Design review of a nanobody against a DUF4242 domain

The surface covered by this nanobody is a helical face and an adjoining loop on a DUF4242 domain-containing protein from the Microgenomates group. It mixes acidic side chains with an arginine, a proline and several small residues.

Target sequence: MAQFLGVHKTANIGAGTDQEAVDGFNKYKDAASKMGLNATHAYYSLEKGFAYCITEAESADKVREAHASVDIPLEDVIEVKTVS

Starting nanobody: EVQLLESGGGLVQPGGSLRLSCAASGFHFKYNYMSWVRQAPGKGPEWVSGIRGYNGTTYYARSVEGRFTISRDNSKNTLYLQMNSLRAEDTAVYYCAKAFGLFGGGGRWRYDHRGQGTLVTVSS

Modelled complex:
Amino acid sequence: MAQFLGVHKTANIGAGTDQEAVDGFNKYKDAASKMGLNATHAYYSLEKGFAYCITEAESADKVREAHASVDIPLEDVIEVKTVS
Amino acid sequence: EVQLLESGGGLVQPGGSLRLSCAASGFHFKYNYMSWVRQAPGKGPEWVSGIRGYNGTTYYARSVEGRFTISRDNSKNTLYLQMNSLRAEDTAVYYCAKAFGLFGGGGRWRYDHRGQGTLVTVSS
């Protein structure tokens, strides 16, 4: 399993409020879980118009499939490593 | 970059048929909702049909339902529109669109890219 950054524009995913952003991530998280993926975090800025999600998955293709299953568009999916 | 190139337009008589194609590149075609949008001379854009990337579910405007068939070939990154039983009111420039968000003609469709279009003229 690797970690993937999903890149979104809030306008394209319909996230105009905090609640819409939260609801969108939770919808994706549930769909991803049913496909064996683990969506762990989301980071977003309504002011800047971007949202990012972190998913543990076996491939970028699986992340794209999970997003497509709930009609959430992606600007990109990038394999990443994280530090904390 | 996203590129969409429509083809297959032309002049056809009422009752005739045309098949439009759209070659897509620069994005993961198979996972994206794709649609056809048309614009008649002097009119605003009108959503015609859409097809999901995930499961291939199709949607049609009521004005074309039963006459038009949208399809896709994900192995060739190509979107199609088979147009049968054409009428004068179908005359328009037809655009292939990389769409997002919502489906159908409920006023919720959006797109972030479209091609240059292909002209369909239905005239006797």

All structures and outcomes here were computed, and none was tested by experiment. Numbering runs sequentially along each chain and follows no antibody scheme.

At the start, the binder's H28, K30 and Y31 in CDR1 met the target helix around D61 and R64. In CDR2, Y54 lay further along that helix and R52 reached target D71. In CDR3, F100 rested against target N12 and P73. Each design below made substitutions in the incumbent, the best binder up to that point.

After H28K+F100Y, the binder showed a loss in predicted affinity relative to the start. H28 had hydrogen-bonded to target R64, and F100 had covered target N12 and P73. The variant could not be placed reliably, so neither the added charge nor the added hydroxyl could be singled out.

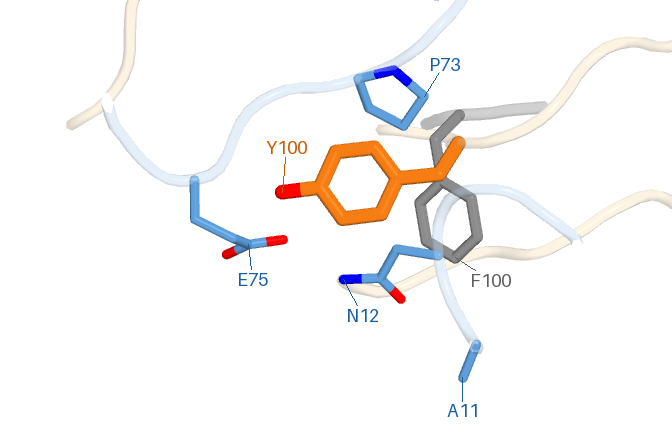
F100Y near target N12 and P73, with the old side chain gray, the new one orange and target residues blue. Each close-up shows one of several predicted models, with close polar atoms joined by dashes; a bond that most other predictions lack is treated as absent in the text.

With Y31F+Y33S+G53A, predicted binding improved, and this design became the incumbent. F31 gave up the tyrosine's hydrogen bond to target D61 and its contact with A68, but still lay against D61, R64 and E65. S33 and A53 now brushed target D71 and A68, respectively. These modest changes did not clearly explain the gain.

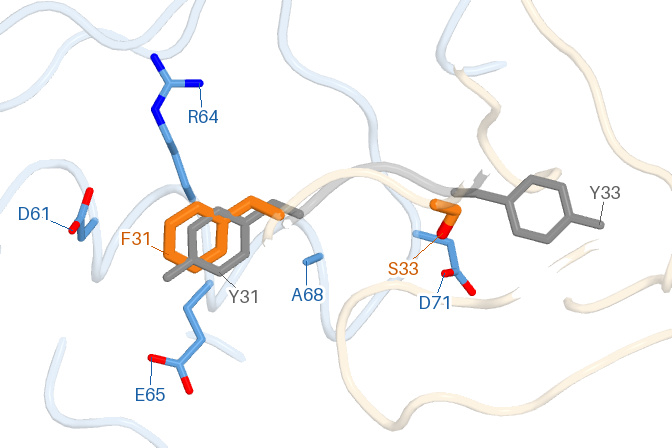
Y31F+Y33S with target D61, R64, E65, A68 and D71.

Owing to K30H+R52Y+F100Q, the modelled complex weakened greatly and had no dependable pose. R52 had hydrogen-bonded to the backbone of target S69 and formed a salt bridge with D71, which neutral tyrosine cannot do. Glutamine also removed the nonpolar ring beside target P73. Either change may have mattered.

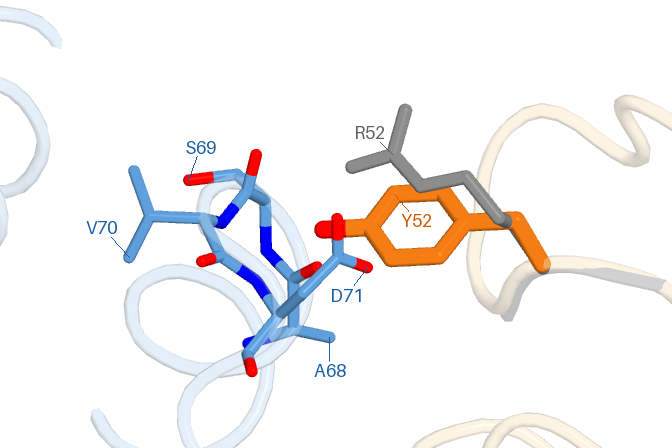
R52Y overlaid on the earlier pose, near target S69 and D71.

Evaluating K30N+G101H+R110L suggested poorer predicted binding. N30 lost a faint contact with target D61, while H101 only grazed target D71, as glycine had. The clearest loss, and a plausible cause, was the hydrogen bond from R110 to the backbone of target A11.

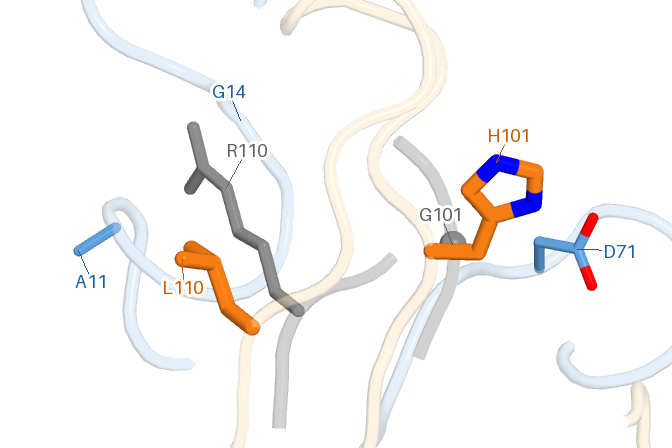
R110L+G101H with target A11, G14 and D71.

N55G+F100I was predicted to be strongly affinity-reducing, and its placement was uncertain. N55 had made no stable target contact, whereas F100 had leaned on target N12 and P73. Isoleucine, branched close to the backbone, may have fitted that patch poorly, or glycine may have loosened CDR2.

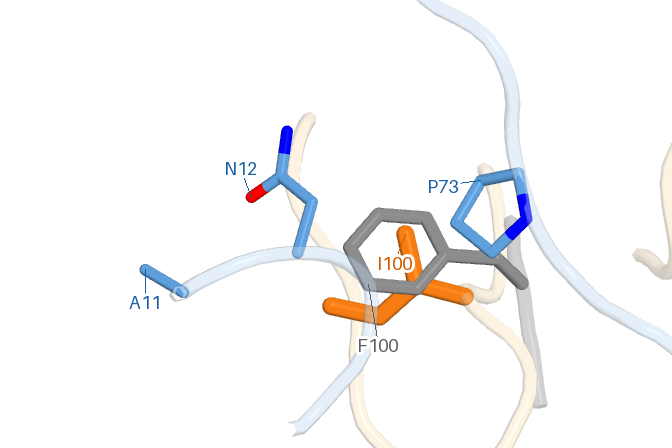
F100I beside target A11, N12 and P73.

The model indicated that H28K+F100L+W109F strengthened the interface, and all three were carried forward. K28 still lay against target R64, L100 kept the contacts with target N12 and P73, and position 109 stayed uninvolved. Elsewhere, binder S33 and the backbone of L102 gained hydrogen bonds to target D71, suggesting that the loops had settled differently.

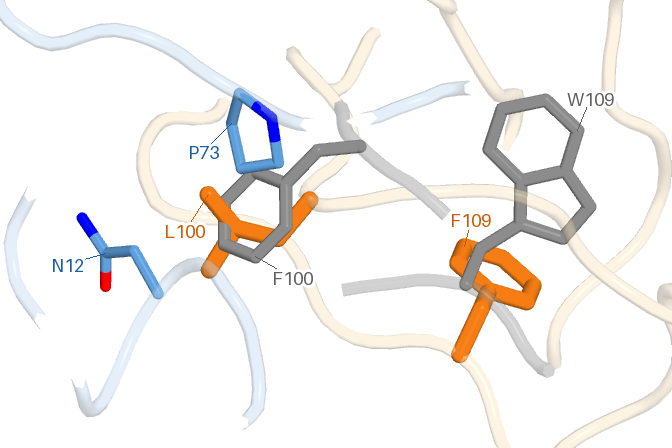
F100L+W109F with target N12 and P73.

After S33N+Y54W+R110E, predicted affinity fell far below the incumbent's, with no trustworthy arrangement of the complex. S33 had bonded to target D71, Y54 had covered target E65, A68 and S69, and R110 had bonded to the target backbone at A11 and N12. Glutamate cannot donate such hydrogen bonds, and tryptophan may have been too bulky.

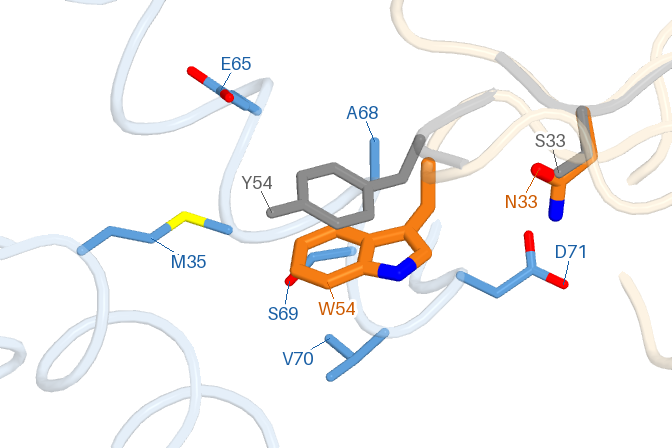
Y54W+S33N overlaid on the earlier pose, near target E65, A68, S69 and D71.

With F31N+Y54H+D112T, computed binding suffered badly and the pose was unresolved. D112 had only skimmed target N12, but F31 and Y54 had together spanned the target helix from D61 to S69. Smaller, more polar side chains probably covered it less well.

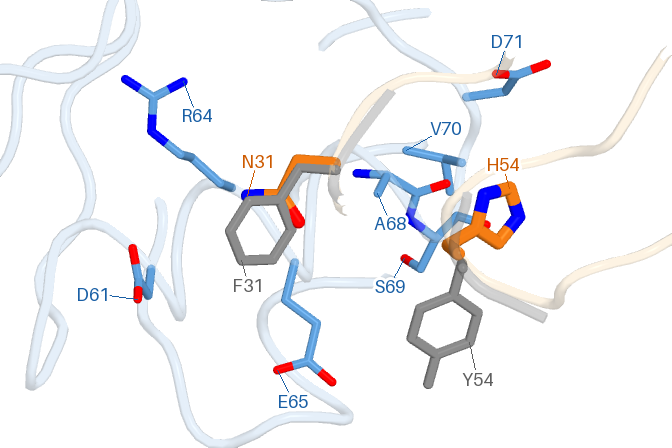
F31N+Y54H overlaid on the earlier pose, near target D61, R64, E65 and A68.

Owing to F31L+Y54T+R110T, the predicted complex weakened sharply, leaving its new contacts unknown. Both rings on the target helix were gone, and threonine was probably too short to reach the target backbone at A11 and N12 as R110 had.

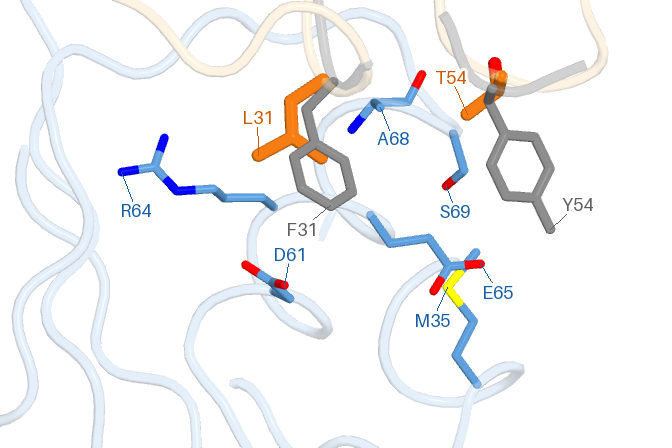
Y54T+F31L overlaid on the earlier pose, near target R64, E65, A68 and S69.

Modelling F31Y+L100Y suggested much poorer binding. Y31 touched target R64 and E65 but no longer D61, while Y100 kept target N12 and P73. Binder R52 regained its salt bridge to target D71, yet L102 lost its bond to that residue and R110 lost those to target A11 and N12. The larger side chain at 100 may have disturbed CDR3.

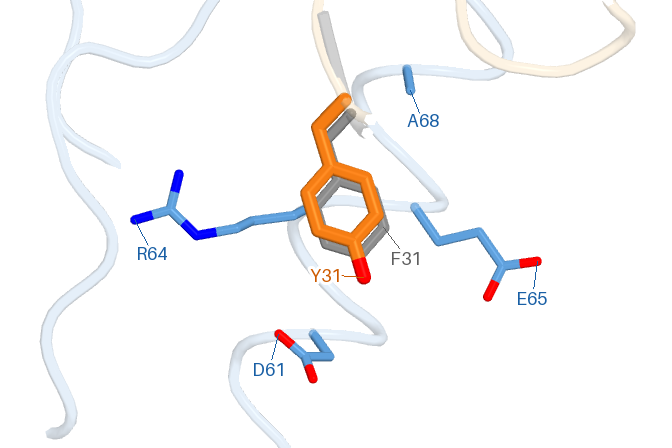
F31Y beside target D61, R64, E65 and A68.

R52L+Y54N+L102Y was computed to be strongly affinity-reducing and gave no convincing pose. Leucine could not replace the hydrogen bond from R52 to target S69, and asparagine offered the helix less surface than Y54. L102 had bonded to target D71 through its backbone, so its side chain's role was unclear.

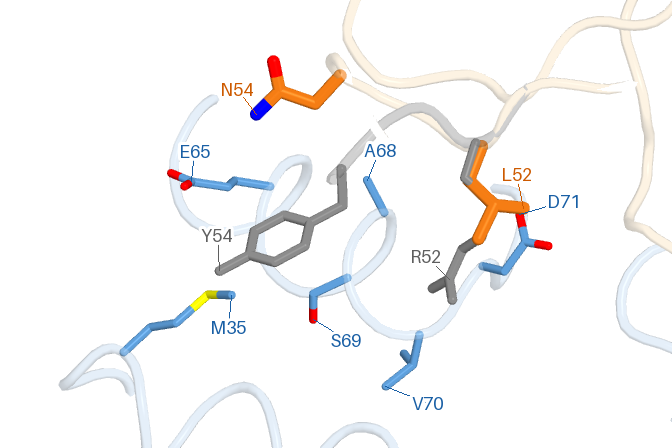
Y54N+R52L overlaid on the earlier pose, near target E65, S69 and D71.

According to the model, A53L+Y54R+D112Y greatly weakened the interface, whose geometry became uncertain. A53 and D112 had lightly touched target A68 and N12, respectively. Leucine may have crowded the helix, and arginine, though opposite in charge to target E65, lacked the ring that Y54 had laid there.

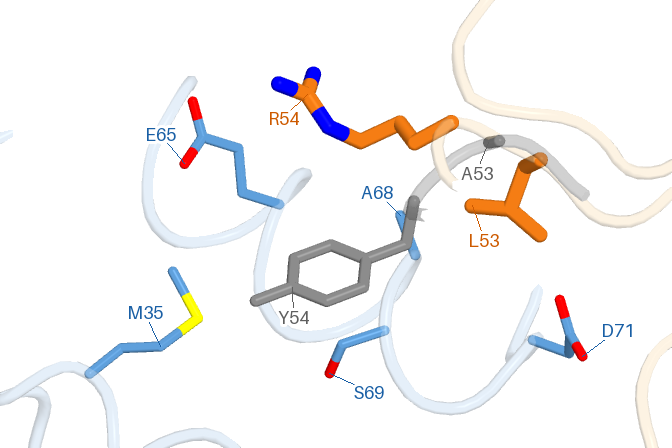
Y54R+A53L with target E65, A68 and S69.

After K28H+G101R, the binder gained predicted affinity and became the incumbent. The restored H28 added a hydrogen bond to its packing against target R64. R101 made no lasting contact where glycine had grazed target D71, though its charge may have suited the acidic surface. Binder R52 recovered its salt bridge to D71, while the bonds from S33 and L102 to D71 and from R110 to target N12 disappeared.

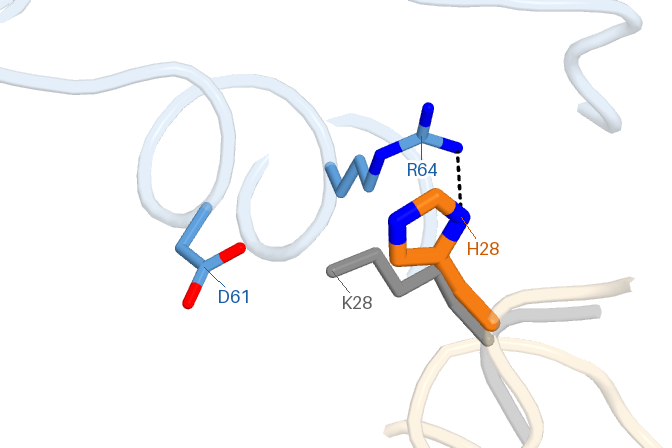
K28H beside target D61 and R64.

With H28D+A53L+L100S, modelled binding suffered heavily, and no reliable placement emerged. Aspartate replaced the histidine bonded to target R64 and may have been repelled by nearby D61. Leucine again added bulk by target A68, and serine removed most of the nonpolar surface facing target N12 and P73.

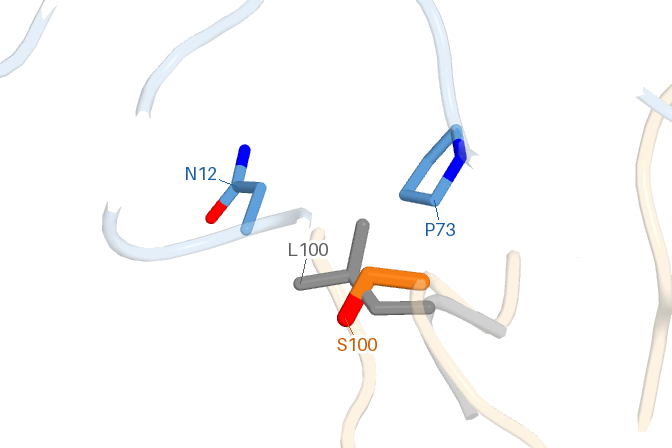
L100S overlaid on the earlier pose, near target N12 and P73.

Owing to H28E+R110Y, the computed complex weakened greatly and the binder shifted. E28 still touched target R64, but lost the hydrogen bond and sat near the like charge of D61. Y110 had no stable contact to replace the arginine's bond to target A11.

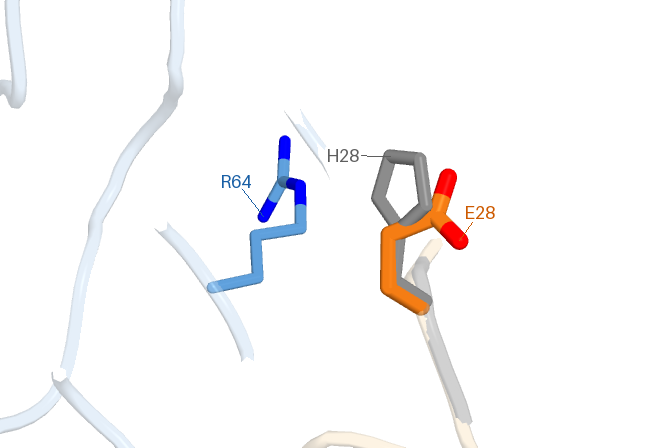
H28E beside target R64.

Evaluating H28E+R110D pointed to much poorer predicted binding. E28 again met target R64 without a hydrogen bond, D110 lost the link to target A11, and binder D112 came close to target E75. Extra negative charge probably suited this acidic site poorly.

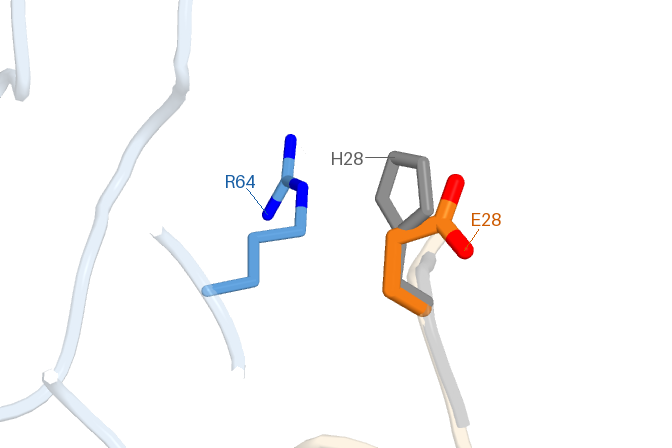
H28E with target R64.

F31K+R52K+L100W was predicted to be strongly affinity-reducing, with no credible pose. K31 removed the ring lying on target D61, R64 and E65, and W100 added bulk by target P73. K52 kept the charge but lacked the forked arginine head that had probably helped engage target S69 and D71 together.

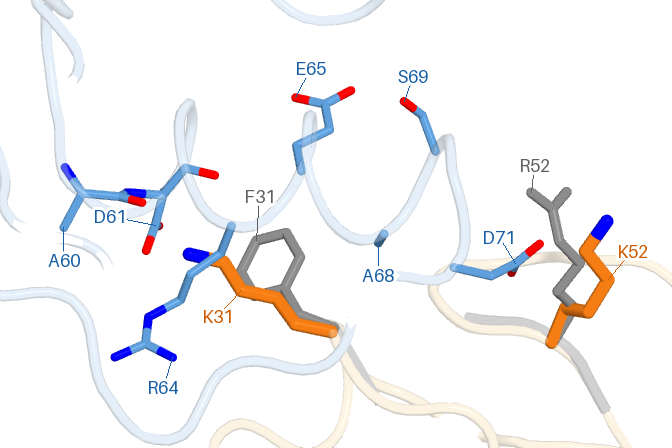
R52K+F31K overlaid on the earlier pose, near target D61, E65, S69 and D71.

In the model, H28I+F31K+R52N weakened the interface severely and left the binder's position in doubt. Isoleucine's side chain could not hydrogen-bond to target R64, lysine again replaced the ring on the helix, and asparagine could not form a salt bridge with target D71. Any of these may have contributed.

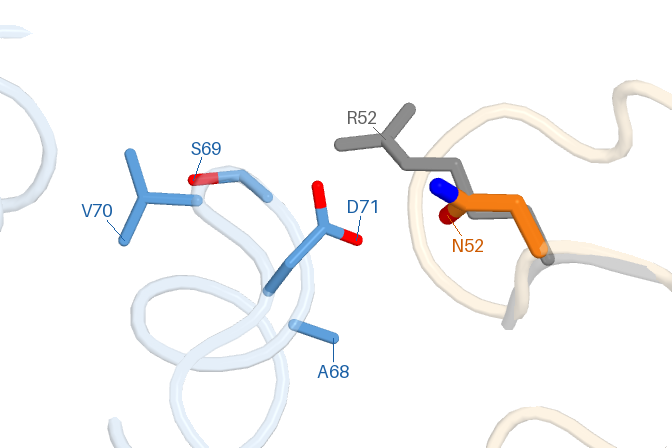
R52N overlaid on the earlier pose, near target S69 and D71.

After H28K+R101G+Y111F, predicted affinity fell below the incumbent's. K28 stayed against target R64 but lost the hydrogen bond, while positions 101 and 111 had no persistent target contact before or after. Binder R110 regained its bond to target N12. The result again favored H28 with R101, without separating them or excluding an effect of F111.

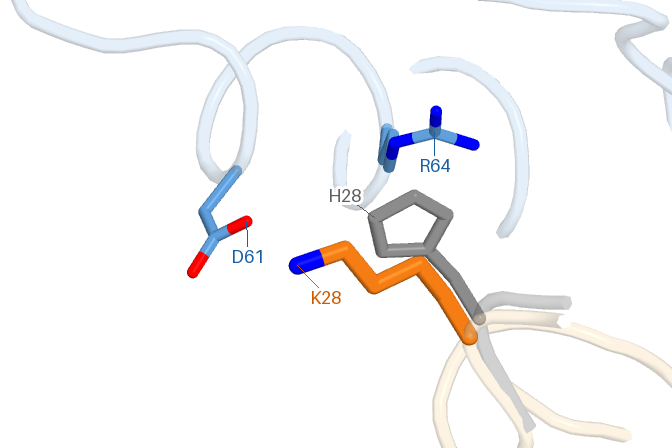
H28K beside target D61 and R64.

The best design overall was the one produced by K28H+G101R. It differed from the start by Y31F+Y33S+G53A+F100L+G101R+W109F and ranked far above it, with a predicted interface of moderate confidence.

Final nanobody: EVQLLESGGGLVQPGGSLRLSCAASGFHFKFNSMSWVRQAPGKGPEWVSGIRAYNGTTYYARSVEGRFTISRDNSKNTLYLQMNSLRAEDTAVYYCAKALRLFGGGGRFRYDHRGQGTLVTVSS

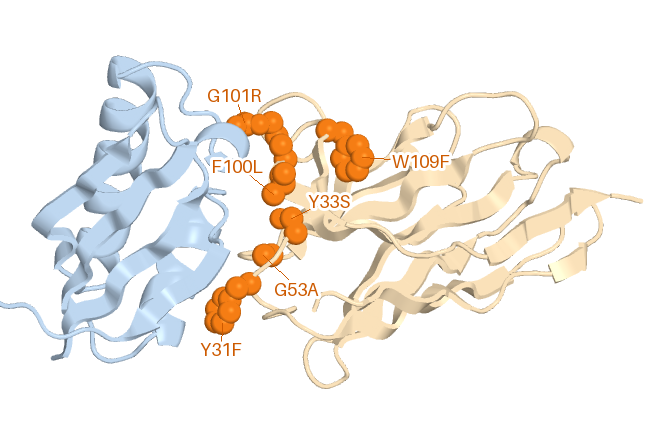
The final complex, with the target pale blue, the binder pale orange and side chains that differ from the start as orange spheres.

Because every design combined substitutions, the preferences at single positions remain inferences. Along the target helix, the predictions favored binder H28 bonding to R64, F31 lying over D61, R64 and E65, and Y54 covering E65, A68 and S69. They favored two arginines as polar anchors, R52 for target D71 and the S69 backbone, and R110 for the backbone of target A11. Against target N12 and P73 they favored a medium-sized nonpolar side chain at 100, specifically leucine, since the design with isoleucine fared poorly. They disfavored designs that put acidic residues at 28 or 110, leucine at 53, or polar or very large residues at 100, as well as those that removed the ring at 31 or replaced R52, Y54 or R110.